Engineer: How does a nanobody grip a surface where charged and polar side chains sit among greasy ones, spread across strands and a neighbouring loop? The target is a PLAT domain-containing protein from Rhabditida, possibly just one domain of it.

The target sequence: MTEPLIPEPELPASANSSATTTRAGIGSYSIVVRTSAKPDAGTRANVFVQLTGADGQQTDKIRLKCSISHRQKFQAGHSDLFLLVDQVALADIKSVDIWHTKKDAQSWILHSVNVIEHENHMLFRFPCGKRLGGEPGEKTSHVRLEAQGAPLKVFKQYDFH

The starting nanobody: QVQLQESGGGLVQPGGSLRLSCAASGFTISNYVVGWVRQAPGEGREWVSAISGLIGLVYYADSVKGRFTIARDNVKNTLYLLMDSLKSDDTAVYYCARLNDFMFTFDDEDVYWGQGTQVTVSS

Analyst: Every structure and outcome here is computed, and none is measured. At the start, the binder's CDR2 lies against target L81, I116 and the loop from L152 to Q157. Its CDR3 covers the strands bearing target R34, S112, N114 and L123.

Engineer: Each trial is compared with the best design so far. What does D101G+M103F do in CDR3?

Analyst: It is predicted to impair binding. Binder D101 forms a salt bridge with target R34 and a hydrogen bond with S112, while binder M103 rests on target S112, R125 and P127. Glycine removes the charge, and phenylalanine replaces a flexible chain with a rigid ring. Either could matter, but the variant cannot be placed reliably, so its contacts are unknown.

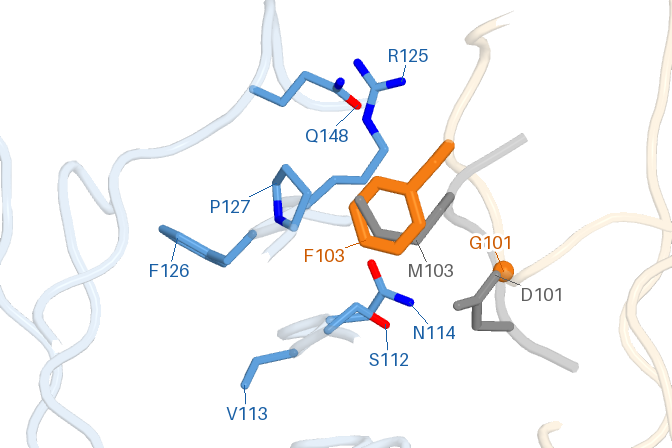
D101G+M103F near target S112, R125 and P127, with old side chains gray, new ones orange and target residues blue. In every panel, a dashed line is a polar contact in that particular model; some don't hold up in repeat predictions, and the text doesn't count them.

Engineer: And N100Q, in the same loop?

Analyst: That design is more likely to bind, by the model, and becomes the best design so far. The longer amide stays against target R34 but loses a backbone hydrogen bond involving target S79. These contacts do not explain the gain.

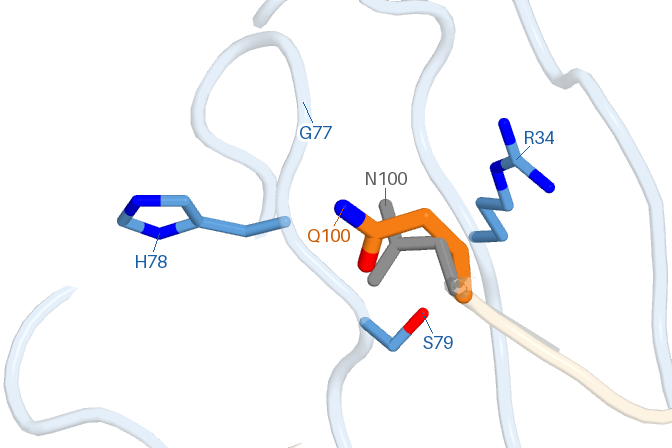
N100Q beside target R34, G77, H78 and S79.

Engineer: What about F102Y?

Analyst: It is expected to hurt badly. Binder F102 touches target L123 and makes a backbone hydrogen bond to N114. Tyrosine keeps the L123 contact but loses the bond, perhaps because accommodating its hydroxyl displaces the CDR3 backbone.

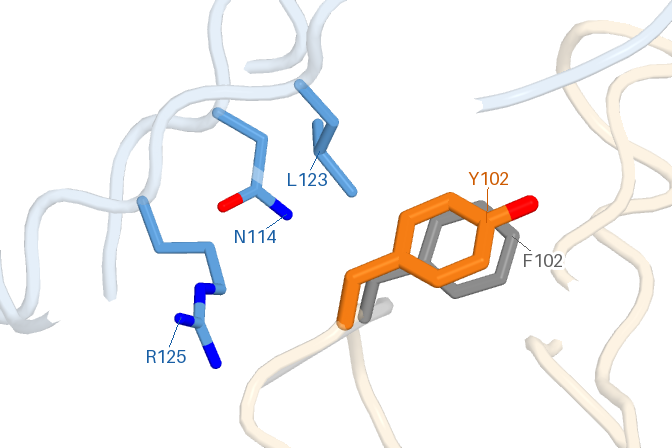
F102Y among target N114, L123 and R125.

Engineer: How does V58I+D108E fare?

Analyst: The pair is predicted to be very damaging. In CDR2, isoleucine keeps the backbone hydrogen bond with target F155 and the contact with Q157, but loses valine's packing against F155. In CDR3, D108 pairs with target R34 and hydrogen-bonds to H111, whereas glutamate finds no lasting partner despite having the same charge. This trial alone cannot divide the blame.

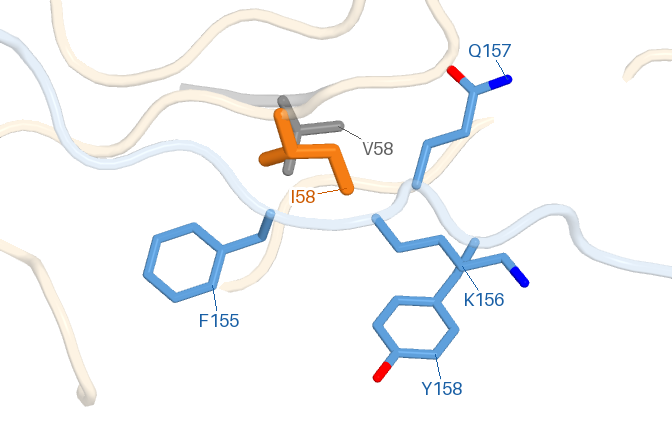
V58I alongside target F155, K156, Q157 and Y158.

Engineer: What happens with Q100L+D101G+D110Y?

Analyst: The model rates it far less likely to bind. These CDR3 residues all meet target R34, with D101 and D110 forming salt bridges. No dependable arrangement emerges for the variant. Stripping polar and acidic partners from the arginine is a plausible cause.

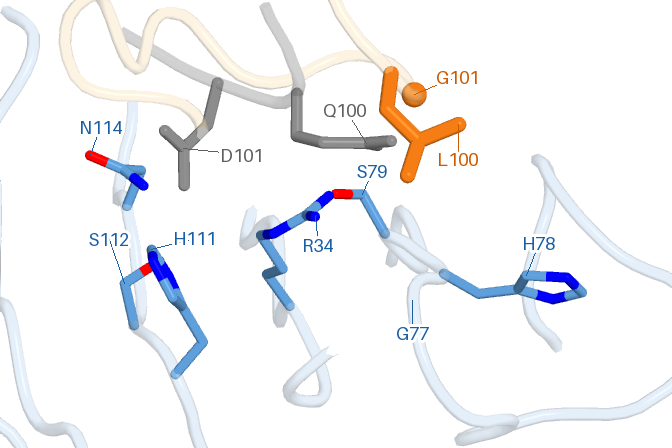
Q100L and D101G near target R34, S79 and S112.

Engineer: And V58I by itself?

Analyst: It is expected to hurt. Again the backbone bond to target F155 survives while the packing against it goes. The loss is smaller than with V58I+D108E, suggesting that lengthening the acid at binder position 108 carries its own cost.

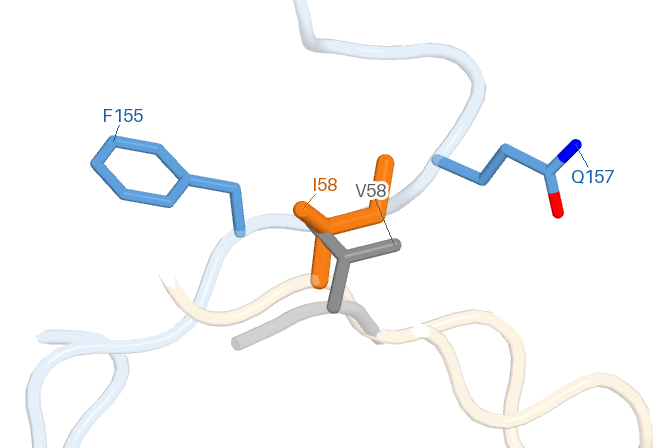
V58I with target F155 and Q157.

Engineer: What does I55L+V58I give?

Analyst: This pair is predicted to improve binding, and both swaps are carried forward. Leucine in CDR2 retains target L81 and I116 and also reaches V32, while I58 behaves as before. Since V58I alone is unfavorable, the gain points to I55L. Branching farther from the backbone may suit this hydrophobic patch better.

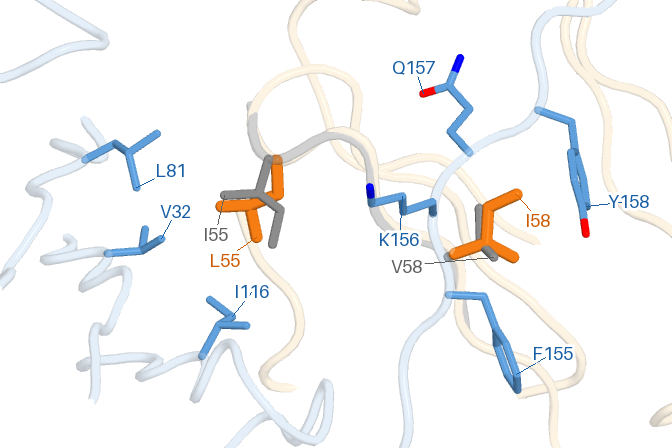
I55L+V58I with target V32, L81, I116, F155 and Q157.

Engineer: What about T105D in CDR3?

Analyst: It is predicted to be tolerated, with essentially no change, and is not adopted here. Neither threonine nor aspartate touches the target consistently.

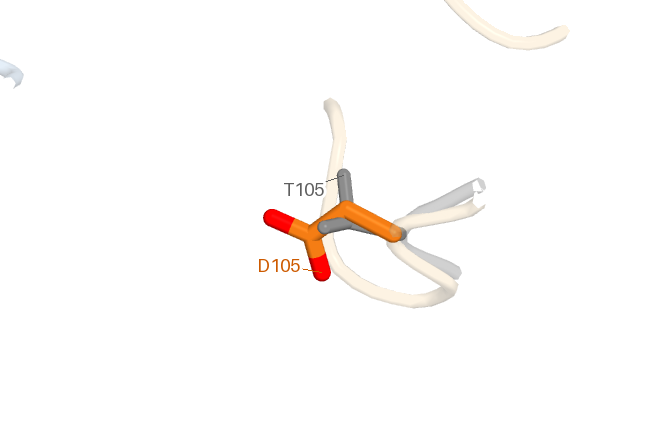
T105D, with no target residue near enough to draw.

Engineer: And D110W?

Analyst: Binding is predicted to be severely impaired. Binder D110 loses its salt bridge to target R34, tryptophan gains no stable contact, and the nanobody sits differently. A bulky neutral ring seems a poor substitute for that small acid.

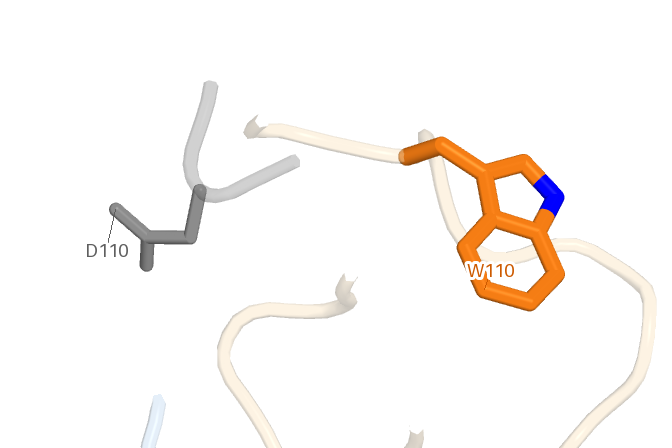
D110W, with the old binder laid onto the new pose and no target residue close enough to show.

Engineer: How does L54H+I58S+M103F do?

Analyst: It is much less likely to bind, by the model. Beforehand, binder L54 lies on target S69 and L81, binder I58 on Q157, and binder M103 on S112, R125 and P127. The variant has no trustworthy placement. Making CDR2 more polar could weaken its packing, and the ring at 103 could fit poorly, but these effects are not separated.

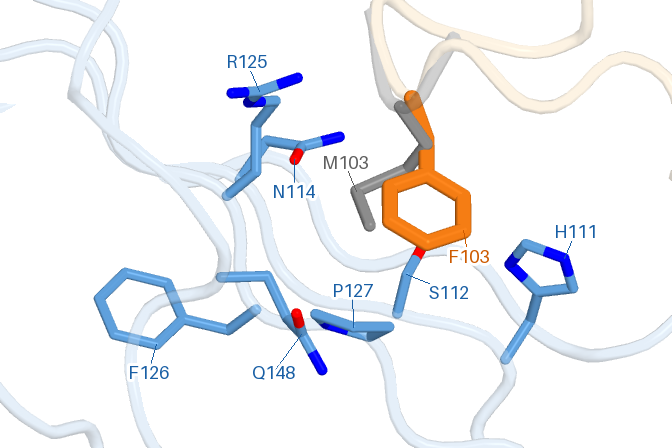
M103F near target S112, N114, R125 and P127.

Engineer: What of S30N+L54I+D110N?

Analyst: That combination is expected to hurt greatly. Position 30 in CDR1 has no regular partner either way. I54 only grazes target S69 and L81, where leucine packs. N110 trades the salt bridge for a faint touch on target R34 and H111, and binder F102 loses its bond to target N114. Asparagine is close to aspartate in size, so charge may matter at 110, though the other swaps cloud that inference.

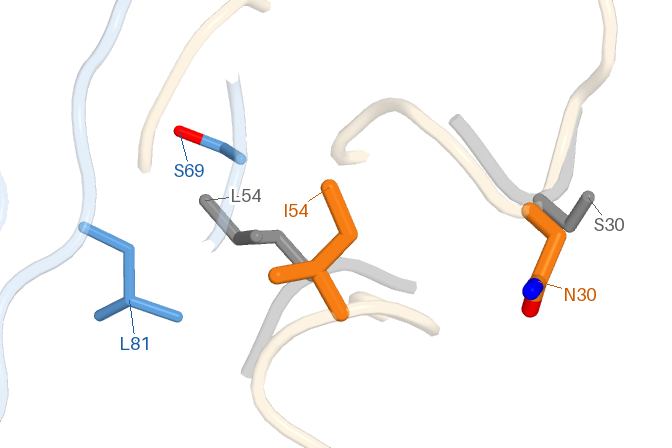
L54I and S30N, with target S69 and L81.

Engineer: And V33T+G53P+T105D?

Analyst: It is predicted to be advantageous, and becomes the best design so far. None of these positions holds a contact with the target, before or after. Elsewhere, binder F102 gains target V154, while binder L55 loses target L81. Proline might stiffen CDR2, or threonine might adjust CDR1. T105D alone is neutral, but no single swap can be credited.

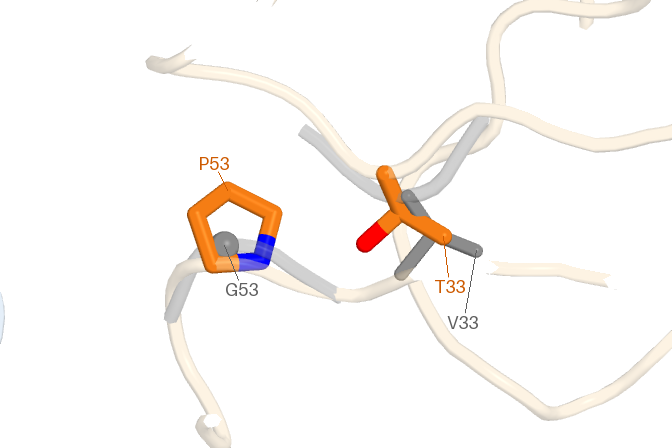
G53P and V33T, with no target residue within drawing range.

Engineer: What does G56R+Y59D+M103T do?

Analyst: The prediction is that it impairs binding heavily. Binder G56 bonds backbone to backbone with target Q157, binder Y59 leans on L152, and binder M103 now spans S112, N114, R125 and P127. The new placement is too uncertain to read. Crowding at 56, charge against a leucine, or shorter reach at 103 could each contribute.

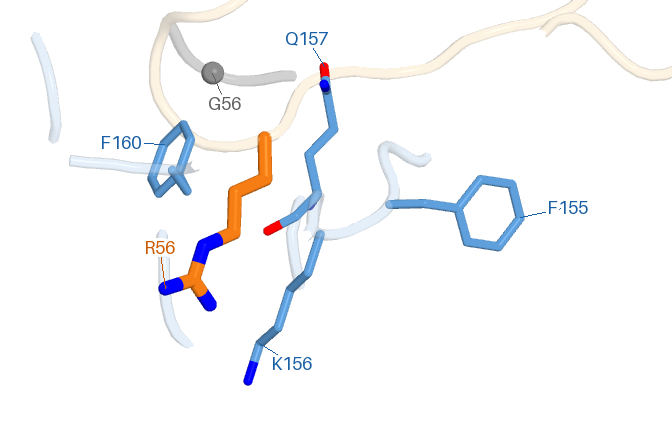
G56R near target F155, K156, Q157 and F160.

Engineer: How about S52T+F102Y?

Analyst: It is predicted to be highly damaging. S52 in CDR2 merely brushes target Q157, while binder F102 engages target N114, L123 and V154. The variant's contacts cannot be assigned with confidence. F102Y alone is strongly unfavorable, so it may suffice here, leaving the effect of S52T unknown.

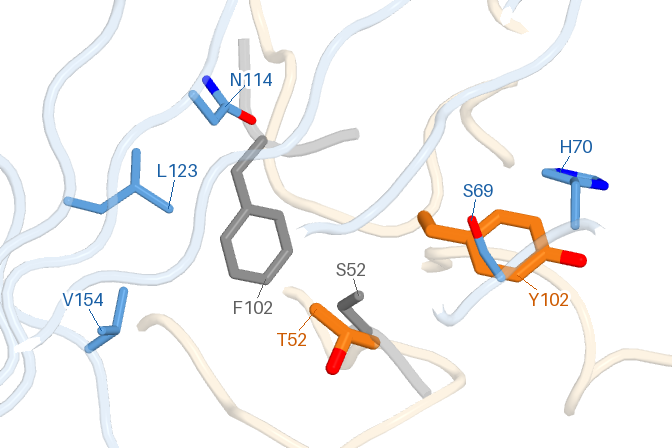
S52T+F102Y laid onto the earlier design's pose, near target S69, N114, L123 and V154.

Engineer: And T33V+L54I+I58V?

Analyst: It is expected to hurt. Position 33 still has no steady partner, and V58 keeps isoleucine's contacts. I54 holds target L81 but loses S69, the nanobody shifts, and binder L55 leaves target V32 and I116. Both trials containing L54I thin the packing at 54, which suggests leucine fits better, though neither isolates it.

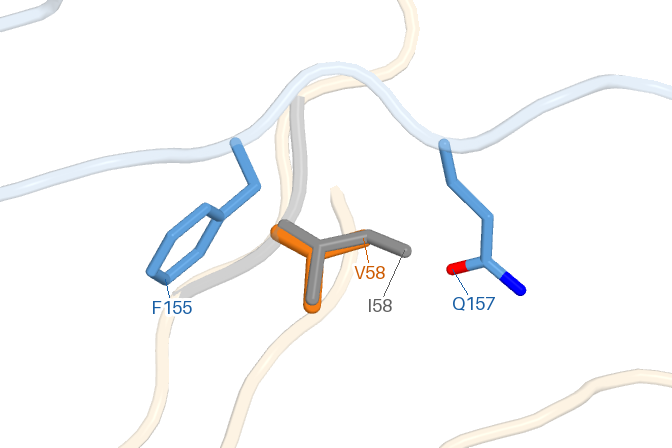
I58V beside target F155 and Q157.

Engineer: Which design is best overall?

Analyst: The one carrying V33T+G53P+I55L+V58I+N100Q+T105D. By the model, it is far more likely to bind than the starting nanobody, and its interface is confidently predicted.

Its sequence: QVQLQESGGGLVQPGGSLRLSCAASGFTISNYTVGWVRQAPGEGREWVSAISPLLGLIYYADSVKGRFTIARDNVKNTLYLLMDSLKSDDTAVYYCARLQDFMFDFDDEDVYWGQGTQVTVSS

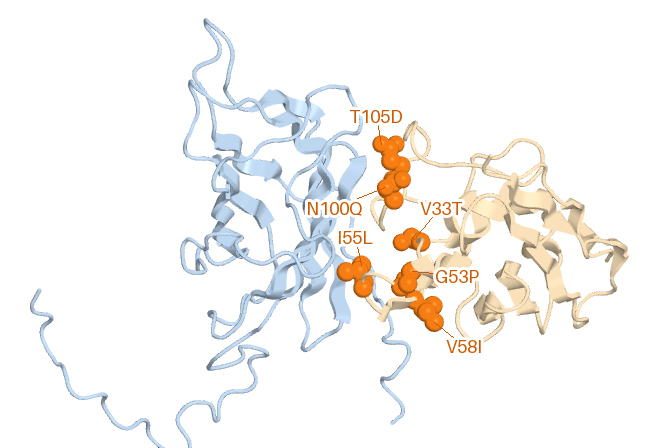
The whole final complex, with the target pale blue, the binder pale orange and side chains that differ from the start as orange spheres.

Engineer: So what does this target want from a binder?

Analyst: The predictions favor acids around target R34, supplied by binder D101, D108 and D110, with glutamine at 100 alongside. They favor phenylalanine at 102, against target L123 and V154, with its backbone bond to N114 intact. Flexible M103 appears to suit the surface by target R125 and P127, although it is only ever replaced alongside other swaps.

In CDR2, they favor leucines at 54 and 55 over target V32, S69, L81 and I116, and backbone pairing from binder 56 and 58 to target Q157 and F155. Binder L57, Y59, Y60 and F104 add hydrophobic packing along that target loop. Positions outside the contact surface may help too, as T33, P53 and D105 do together.

The predictions argue against removing the acids around R34, lengthening D108, or adding a hydroxyl to F102. Less certainly, they disfavor replacing M103 or putting polar side chains in CDR2's hydrophobic contacts.